Substitutions in an antibody Fv against a rhodanese-like protein

The target is a rhodanese-like domain-containing protein from Bacillota.

Target sequence: MGQTISQTDFEALMTIKKINIIDVREEHEYHLGHIPNVLNIPLSRLSTSLDQFKQDETYYLVCQSGGRSQMACMMLAQLGINAINVQGGMMEWRGPIE

Starting Fv, numbered sequentially along each chain: VH: QVQLVESGPEMRKPGESLKISCKTSGYSLRKFAMAWVRQLPGKGLQWMGIILARISEIRYHPSVQGHVTMSTDSSLTTAYLQWSSLKASDTGIYYCARGFDGISPRTAFDSWGQGTLVTVSS VL: DIQLTQSPDSLAVSLGERATINCKSSQSLLGISSGLDNLAWYQHKSGQPPKLLFFWAKFRYSGVSDRFSGSGSGTDFTLTIDNLQAEDVALYYCQHLSDETSNFGQGTKLEIK

Structure prediction before any mutation:
């Protein structure tokens, strides 16, 4: 079961505490513009990069439209990793880009 | 809350044209792939093709290539499936289905229209 | 072109028992760099649209009962339904997720014995 967060709530949460954010887009998408200081673990490598996740941490996943990150969140949850999908992904992101 | 609403049932004769629609609700076709899947009488599900509107691509299963045309409206809220000349063998139920990604055909389908019954008979 | 062959074509299983449906692919569906199998499972009940059960072979879609499980890799895949209930009567399909086409298996009809 994947949990989700709206763009508005995600942006508000970022202003009040440090959260773990993962961009699951492919590297070329990430390099064209991404949320500052956010780790990129492409979906194509996610299942072979599981050692980068801690089961007592919560991760917020972002992709382009929210679809790939939804699949990734459902997969991670079934592997015991707490993951929350950012609805609408980068297409709806209105914050800083680097 | 994603919804796909298809146009209603259609009755036609062989040789007639037809265009059926799938209207999306709560998002743009630019965000997610849209496929057409049919079920002919006594047969299983058949993937007919997929619209990847974000990258301006449409891919057809070879068995329907040249027989059907898939398209979208300019606002990217409605997908269409159309025939210029129907055959009796086109009788069946036609589903639209949403994929997870707007740029890759490698997708499962998590939201489906209710199905459009198309009946083609003399 | 990738062919999916399901077995059996139909089966009847007693309430509360286990149903097993197999899907065999003519080519490996395992993504080499991703490590994920490009296969999905669907339930199709009469009068309803298909319902996604599993993606990447073994990952359950939201809202799908934990009585269902998906397994397998490469060319051989299995959908298992434990503690069979009357509402599980349906056609079941596997589907490959390919760059060219996305074909379904021929379907497996599940009935209560």
């Amino acid at each position: 079961m994947g949990q989700t967060i709206s763009q508005t709530d995600f942006e508000a949460l970022m202003t009040i505490k440090k959260i773990n954010i993962i961009d699951v887009r492919e590297e070329h998408e990430y390099h064209l513009g991404h949320i500052p200081n956010v780790l990129n673990i492409p979906l194509s490598r996610l299942s072979t990069s599981l050692d980068q996740f801690k089961q007592d941490e919560t991760y917020y996943l972002v992709c382009q439209s929210g679809g790939r990150s939804q699949m990734a969140c459902m997969m991670l949850a079934q592997l015991g990793i707490n993951a929350i999908n950012v609805q609408g992904g980068m297409m709806e992101w209105r914050g800083p880009i680097e | 809350q994603v919804q796909l609403v298809e146009s209603g049932p259609e009755m036609r004769k062989p040789g007639e044209s037809l265009k059926i629609s799938c209207k999306t609700s709560g998002y743009s076709l630019r965000k997610f792939a849209m496929a057409w899947v049919r079920q002919l009488p006594g047969k299983g599900l058949q993937w007919m093709g997929i619209i990847l509107a974000r990258i301006s691509e449409i891919r057809y299963h070879p068995s329907v290539q040249g027989h059907v045309t898939m398209s979208t409206d300019s606002s990217l809220t409605t997908a269409y499936l159309q025939w210029s000349s129907l055959k009796a063998s086109d009788t069946g139920i036609y589903y639209c289905a949403r994929g997870f990604d707007g740029i890759s055909p490698r997708t499962a389908f998590d939201s489906w229209g209710q199905g459009t019954l198309v009946t083609v008979s003399s | 072109d990738i062919q999916l062959t399901q077995s059996p074509d139909s089966l009847a299983v007693s309430l509360g028992e286990r149903a097993t449906i197999n899907c065999k692919s003519s080519q490996s569906l395992l993504g080499i760099s991703s490590g994920l199998d490009n296969l999905a499972w669907y339930q199709h009940k009469s009068g309803q649209p298909p319902k996604l059960l599993f993606f990447w072979a073994k990952f359950r879609y939201s809202g799908v009962s934990d009585r269902f499980s998906g397994s397998g890799s490469g060319t051989d895949f299995t959908l298992t339904i434990d503690n069979l209930q009357a509402e599980d009567v349906a056609l079941y399909y596997c589907q490959h997720l390919s760059d060219e086409t996305s074909n379904f298996g021929q379907g497996t009809k599940l009935e209560i014995k």

All structures here are computed, so every effect on binding is a prediction rather than a measurement.

1. With the starting Fv as the parent sequence, what do heavy-chain I103->M and light-chain F55->Y do together? Prediction: The variant is far less likely to bind, by the model. In the parent, heavy-chain I103 only grazes target E29 and R68, while light-chain F55, a framework residue, rests against target M71 and M74. The variant has no reliable bound pose. Tyrosine's added hydroxyl may be poorly suited to a spot between methionines, but either substitution could be responsible.

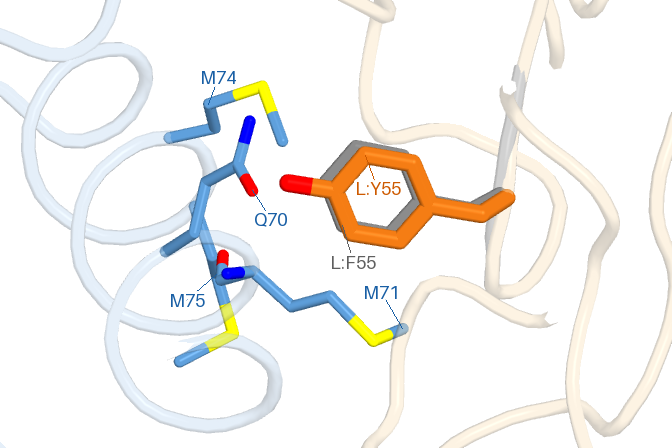
Light-chain F55->Y overlaid on the parent pose near target Q70, M71, M74 and M75, with the old side chain gray, the new one orange and target residues blue. In every panel, a dashed line is a polar contact in that particular model; the discussion ignores those that don't recur across predictions.

2. What follows from introducing two asparagines, heavy-chain I103->N and light-chain S33->N? Prediction: The modelled likelihood of binding is about the same. Heavy-chain N103 in CDR-H3 forms a hydrogen bond to target E29, and light-chain N33 in CDR-L1 brushes target R45 as well as S44 and T48. A peripheral hydrogen bond may gain little because it replaces bonds to water. Neither substitution is kept.

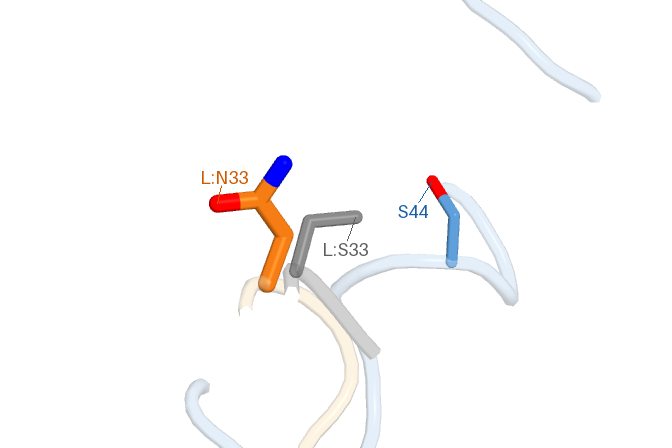
Light-chain S33->N beside target S44.

3. How does the Fv fare with light-chain Y61->E in CDR-L2? Prediction: Binding becomes far less likely, by the model. The tyrosine lies against target M74, and with glutamate there the Fv cannot be placed with confidence. An aromatic ring is a good partner for methionine's sulfur and methyl group, whereas a carboxylate is costly to remove from water, which plausibly explains the loss. The tyrosine stays.

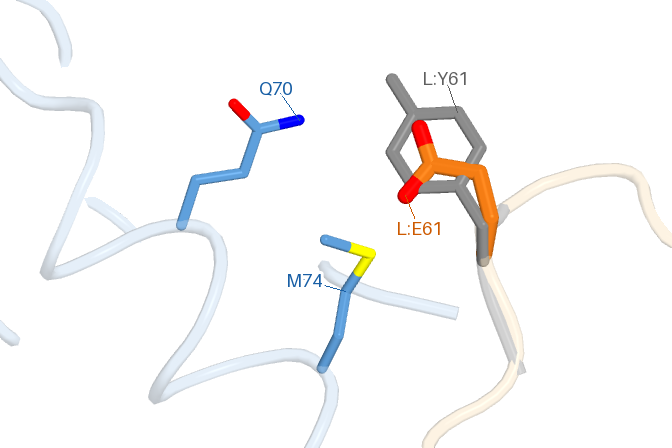
Light-chain Y61->E overlaid on the parent pose, with target Q70 and M74.

4. What is the effect of heavy-chain F32->I in CDR-H1? Prediction: The model finds this variant about as likely to bind as the parent sequence. The phenylalanine sits against target S65 and G67, while isoleucine makes no lasting contact. That contact therefore seems to contribute little, although removing it brings no benefit and the substitution is not kept.

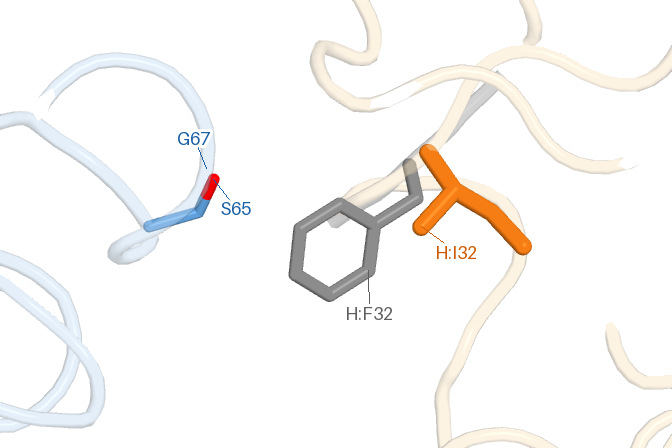
Heavy-chain F32->I with target S65 and G67.

5. What happens when light-chain F59->L puts an aliphatic side chain in place of a CDR-L2 ring? Prediction: By the model, the Fv is far less likely to bind. The phenylalanine spans target M75, Q78 and L79, all helical residues, and the leucine variant yields no dependable complex. Hydrophobicity alone appears insufficient here, and the ring's reach and flat face probably matter. The parent sequence stands.

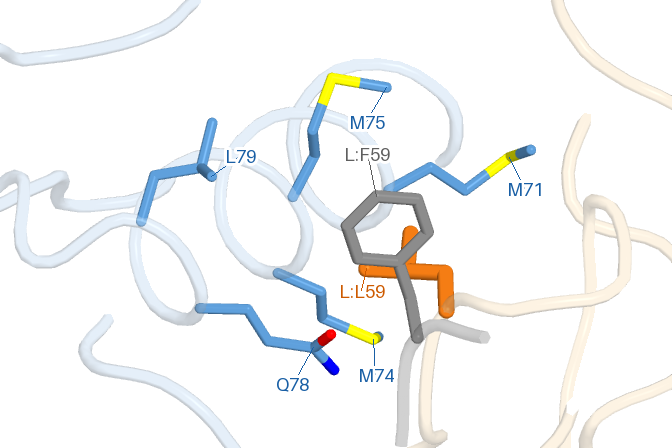
Light-chain F59->L among target M71, M74, M75, Q78 and L79.

6. What comes of replacing two arginines, through heavy-chain R54->A and light-chain R60->Q? Prediction: Binding is about as likely as before in the model. Alanine gives up the CDR-H2 contact with target Q64. Light-chain Q60 retains the backbone hydrogen bond to target Q78, which need not depend on the side chain, and light-chain L36 gains contact with target M75. These changes may be minor or may offset each other, and neither substitution is carried forward.

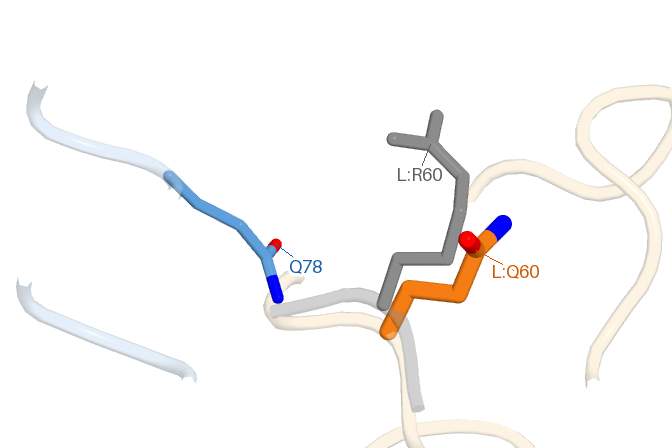
Light-chain R60->Q beside target Q78.

7. How does light-chain S34->L in CDR-L1 affect the design? Prediction: The computed chance of binding hardly moves. The serine lies against target S44, shares a backbone-to-backbone hydrogen bond with it, and has another backbone hydrogen bond to target S47. Leucine holds no steady contact at all. The contacts do not explain why this loss costs so little, and the parent sequence is unchanged.

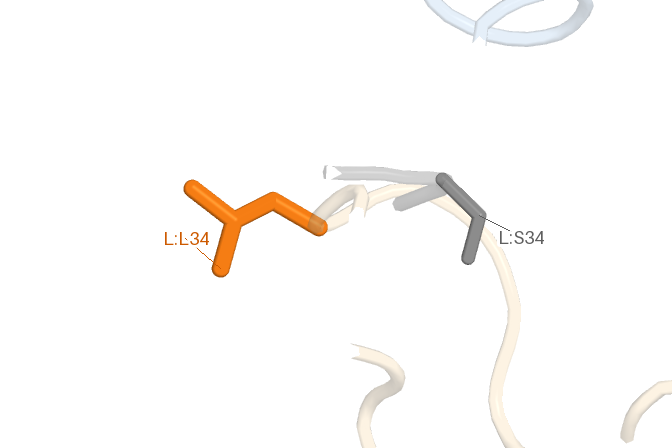
Light-chain S34->L, with the parent Fv overlaid on the variant's pose and no target residue near enough to draw.

8. What results from combining heavy-chain I103->L with light-chain F59->D? Prediction: The pair makes binding far less likely, by the model. No trustworthy pose emerges. The heavy-chain substitution is conservative and affects a marginal contact, while the light-chain one puts a short, charged group where a ring covered target M75, Q78 and L79. Given variant 5, the aspartate is the likelier cause, though it is not tested alone. Both are discarded.

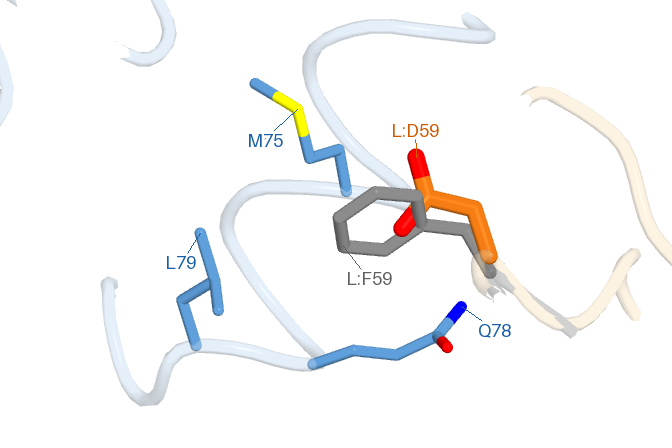
Light-chain F59->D overlaid on the parent pose, with target M75, Q78 and L79.

9. What do heavy-chain G102->L and A108->P, both in CDR-H3, do? Prediction: This variant is more likely to bind, by the model. Neither original residue touches the target steadily, but the leucine now meets target Q64 and the proline meets target M71. Removing glycine and adding proline also restrict the backbone, so the gain could reflect added contact, a stiffer loop, or both. The pair is carried into the parent sequence.

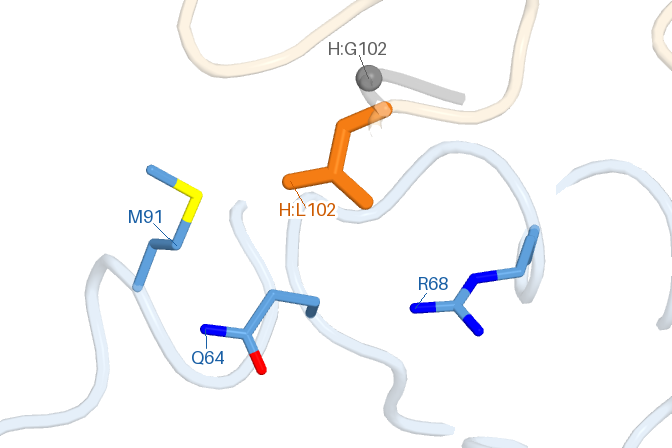
Heavy-chain G102->L with target Q64, R68 and M91.

10. What if heavy-chain L102->A then shortens that side chain? Prediction: The model rates binding about equally likely. Alanine loses the contact with target Q64, so that contact seems unnecessary for the gain in variant 9. The benefit may instead come from heavy-chain P108 or simply from replacing glycine. The parent sequence keeps its leucine.

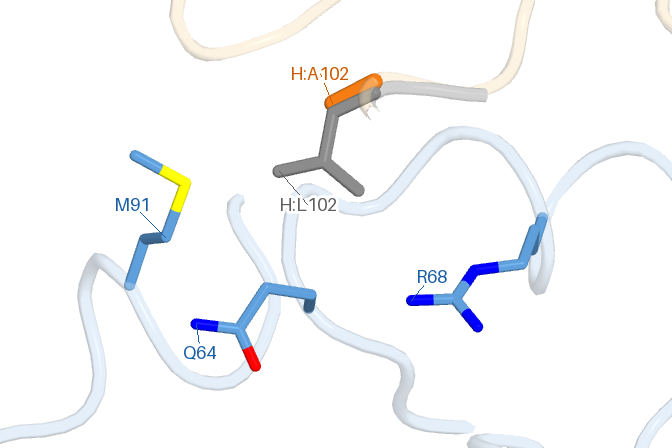
Heavy-chain L102->A with target Q64, R68 and M91.

11. How do light-chain S33->Y and F55->S fare as a pair? Prediction: They leave the Fv far less likely to bind in the model. The parent's light-chain S33 only skims target S44, R45 and T48, while its F55 presses on target M71 and M74. The variant cannot be positioned reliably. A small polar serine probably leaves the methionines uncovered, although the bulky new tyrosine could also interfere. Neither is kept.

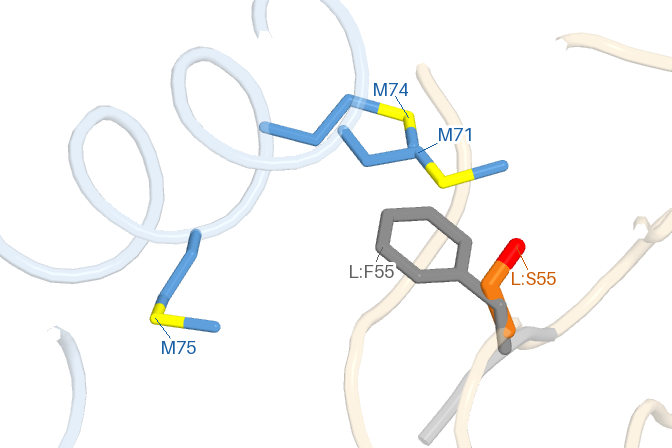
Light-chain F55->S with target M71, M74 and M75.

12. What is the outcome of light-chain F55->G together with light-chain Y61->F? Prediction: According to the model, binding is far less likely. Both parent rings contact target M74, and light-chain F55 also reaches target M71. No convincing complex is found for the variant. Glycine removes an entire side chain whereas phenylalanine removes only a hydroxyl, making glycine the stronger suspect without clearing its partner. The parent sequence is retained.

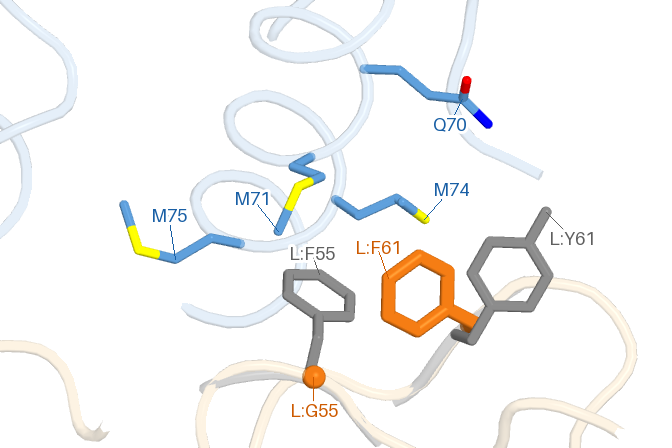
Light-chain F55->G and Y61->F overlaid on the parent pose, with target Q70, M71, M74 and M75.

13. What happens with heavy-chain R30->T in CDR-H1 and heavy-chain R54->Y in CDR-H2? Prediction: The Fv becomes more likely to bind, by the model. Threonine loosens the contact that heavy-chain R30 made with target M91. Heavy-chain R54 only grazes target Q64 and M91 in this parent, but tyrosine lies against both and hydrogen-bonds to Q64. A ring with a polar tip plausibly suits this methionine and glutamine pair, though the substitutions are not separated. Both join the parent sequence.

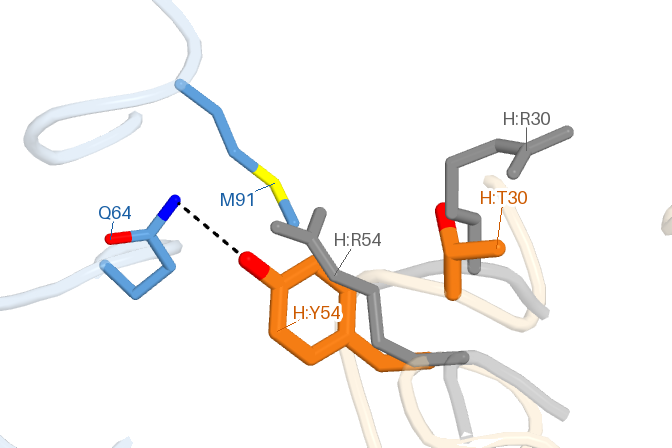
Heavy-chain R30->T and R54->Y with target Q64 and M91.

14. What does light-chain F55->T do by itself? Prediction: By the model, it makes binding less likely. Threonine scarcely reaches target M71 and M74, which the ring covered. Heavy-chain F100 also loses contact with target Q70 and M74, and heavy-chain P108 with target M71, although light-chain Y61 picks up that methionine. The framework phenylalanine, which stays, thus appears both to contact the target and to help seat CDR-H3.

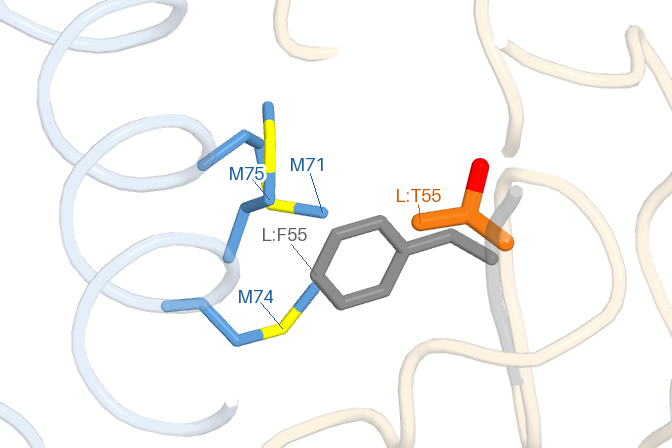
Light-chain F55->T with target M71, M74 and M75.

15. How does the design respond to heavy-chain Y54->G plus light-chain L36->I? Prediction: The model makes it far less likely to bind. Glycine loses the tyrosine's hydrogen bond and its contacts with target Q64 and M91. In CDR-L1, leucine rested on target S47 and M75, whereas isoleucine only brushes target L43 and S47. The backbone hydrogen bond between light-chain S34 and target S44 also disappears. With both chains losing contacts, the cost cannot be assigned to one substitution, and both are dropped.

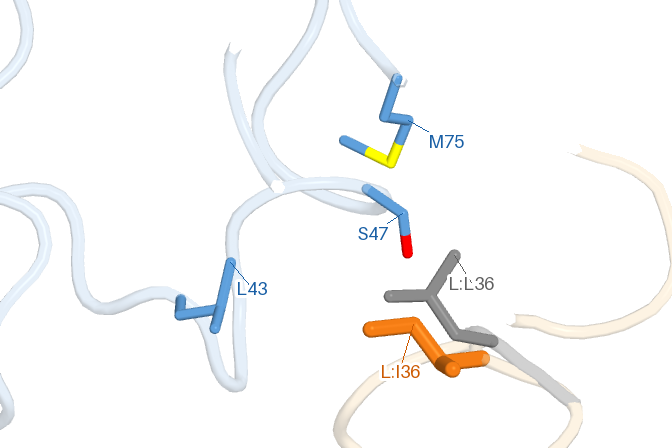
Light-chain L36->I with target L43, S47 and M75.

16. What follows from light-chain S62->G in CDR-L2? Prediction: The modelled likelihood of binding is essentially unchanged. Serine touches target M1 and hydrogen-bonds to its backbone. Glycine only skims target M1 and M74, while light-chain Y61 gains contact with target M1. Chain ends are often mobile, so a bond to this one may be worth little. The serine remains.

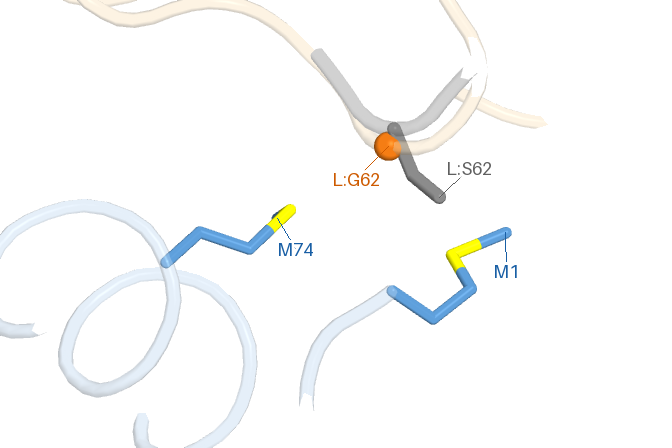
Light-chain S62->G with target M1 and M74.

17. What is the effect of exchanging isomers with heavy-chain L102->I? Prediction: Binding is more likely, by the model. Both side chains lie against target Q64, and heavy-chain K31 loses its contact with target S65, so the contacts do not explain the gain. Isoleucine branches closer to the backbone and might shape CDR-H3 in a way that leucine and alanine do not. It enters the parent sequence.

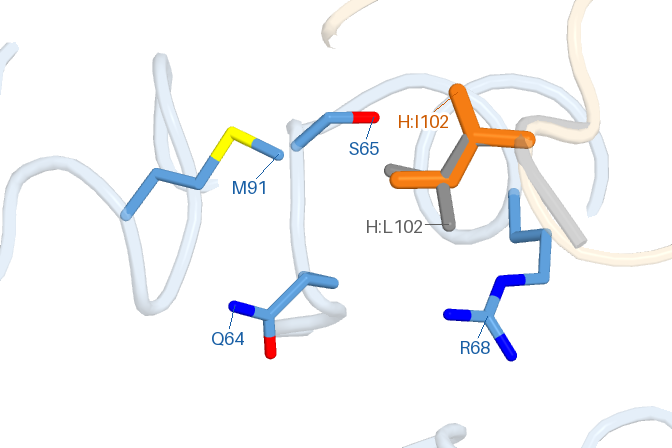
Heavy-chain L102->I with target Q64, S65, R68 and M91.

18. What do light-chain F55->W and Y61->Q do in combination? Prediction: The variant is far less likely to bind, by the model. Tryptophan keeps the contacts with target M71 and M74 and adds M75. However, glutamine barely reaches target M74, where tyrosine sat, and heavy-chain F100 also loses that methionine. The missing tyrosine ring, crowding by tryptophan, or both could be responsible. Neither substitution is kept.

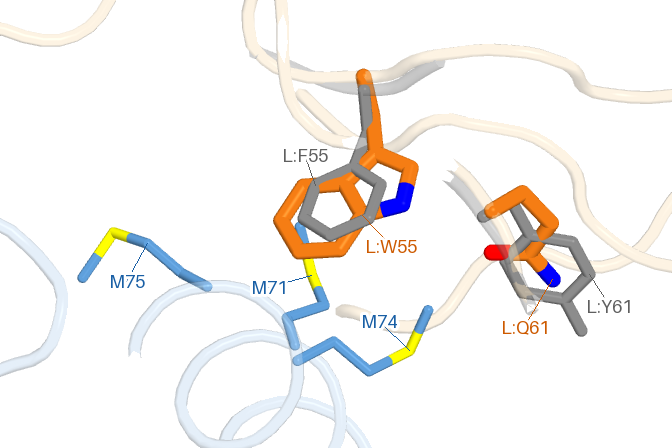
Light-chain F55->W and Y61->Q with target M71, M74 and M75.

The best design overall is variant 17, which differs from the start by heavy-chain R30->T, R54->Y, G102->I and A108->P. By the model, it is far more likely to bind than the starting Fv, and its interface is predicted with confidence.

Final Fv: VH: QVQLVESGPEMRKPGESLKISCKTSGYSLTKFAMAWVRQLPGKGLQWMGIILAYISEIRYHPSVQGHVTMSTDSSLTTAYLQWSSLKASDTGIYYCARGFDIISPRTPFDSWGQGTLVTVSS VL: DIQLTQSPDSLAVSLGERATINCKSSQSLLGISSGLDNLAWYQHKSGQPPKLLFFWAKFRYSGVSDRFSGSGSGTDFTLTIDNLQAEDVALYYCQHLSDETSNFGQGTKLEIK

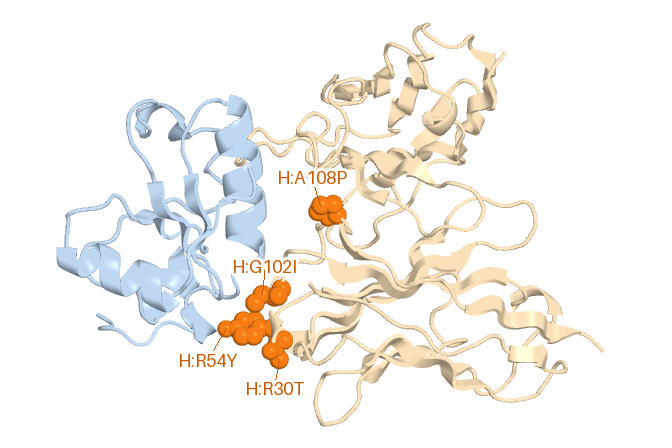
The whole final complex, with the target pale blue, the Fv pale orange and side chains that differ from the start as orange spheres.

The predictions favor aromatic cover for the target's helical patch of M71, M74, M75 and L79. Light-chain F55, F59 and Y61 have the clearest support, since a lone substitution at each makes predicted binding less likely. Light-chain W56 and heavy-chain F100 meet the same patch, but are never varied.

Around this core, the predictions favor heavy-chain Y54 against target Q64 and M91, introduced alongside heavy-chain T30. In CDR-H3 they favor beta-branched I102 and a proline at position 108, beside target M71, though the proline is never tested alone. Salt bridges from heavy-chain K31 to target E92 and heavy-chain D101 to target R68 appear in both starting and final models, with their value untested. Heavy-chain positions 32 and 103 and light-chain positions 33, 34, 60 and 62 each accept a substitution with little predicted effect.

The changes to avoid, by the model, are small, polar or charged replacements for the core light-chain rings, and even leucine at light-chain position 59. Enlarging one of these rings while removing its neighbor is also disfavored.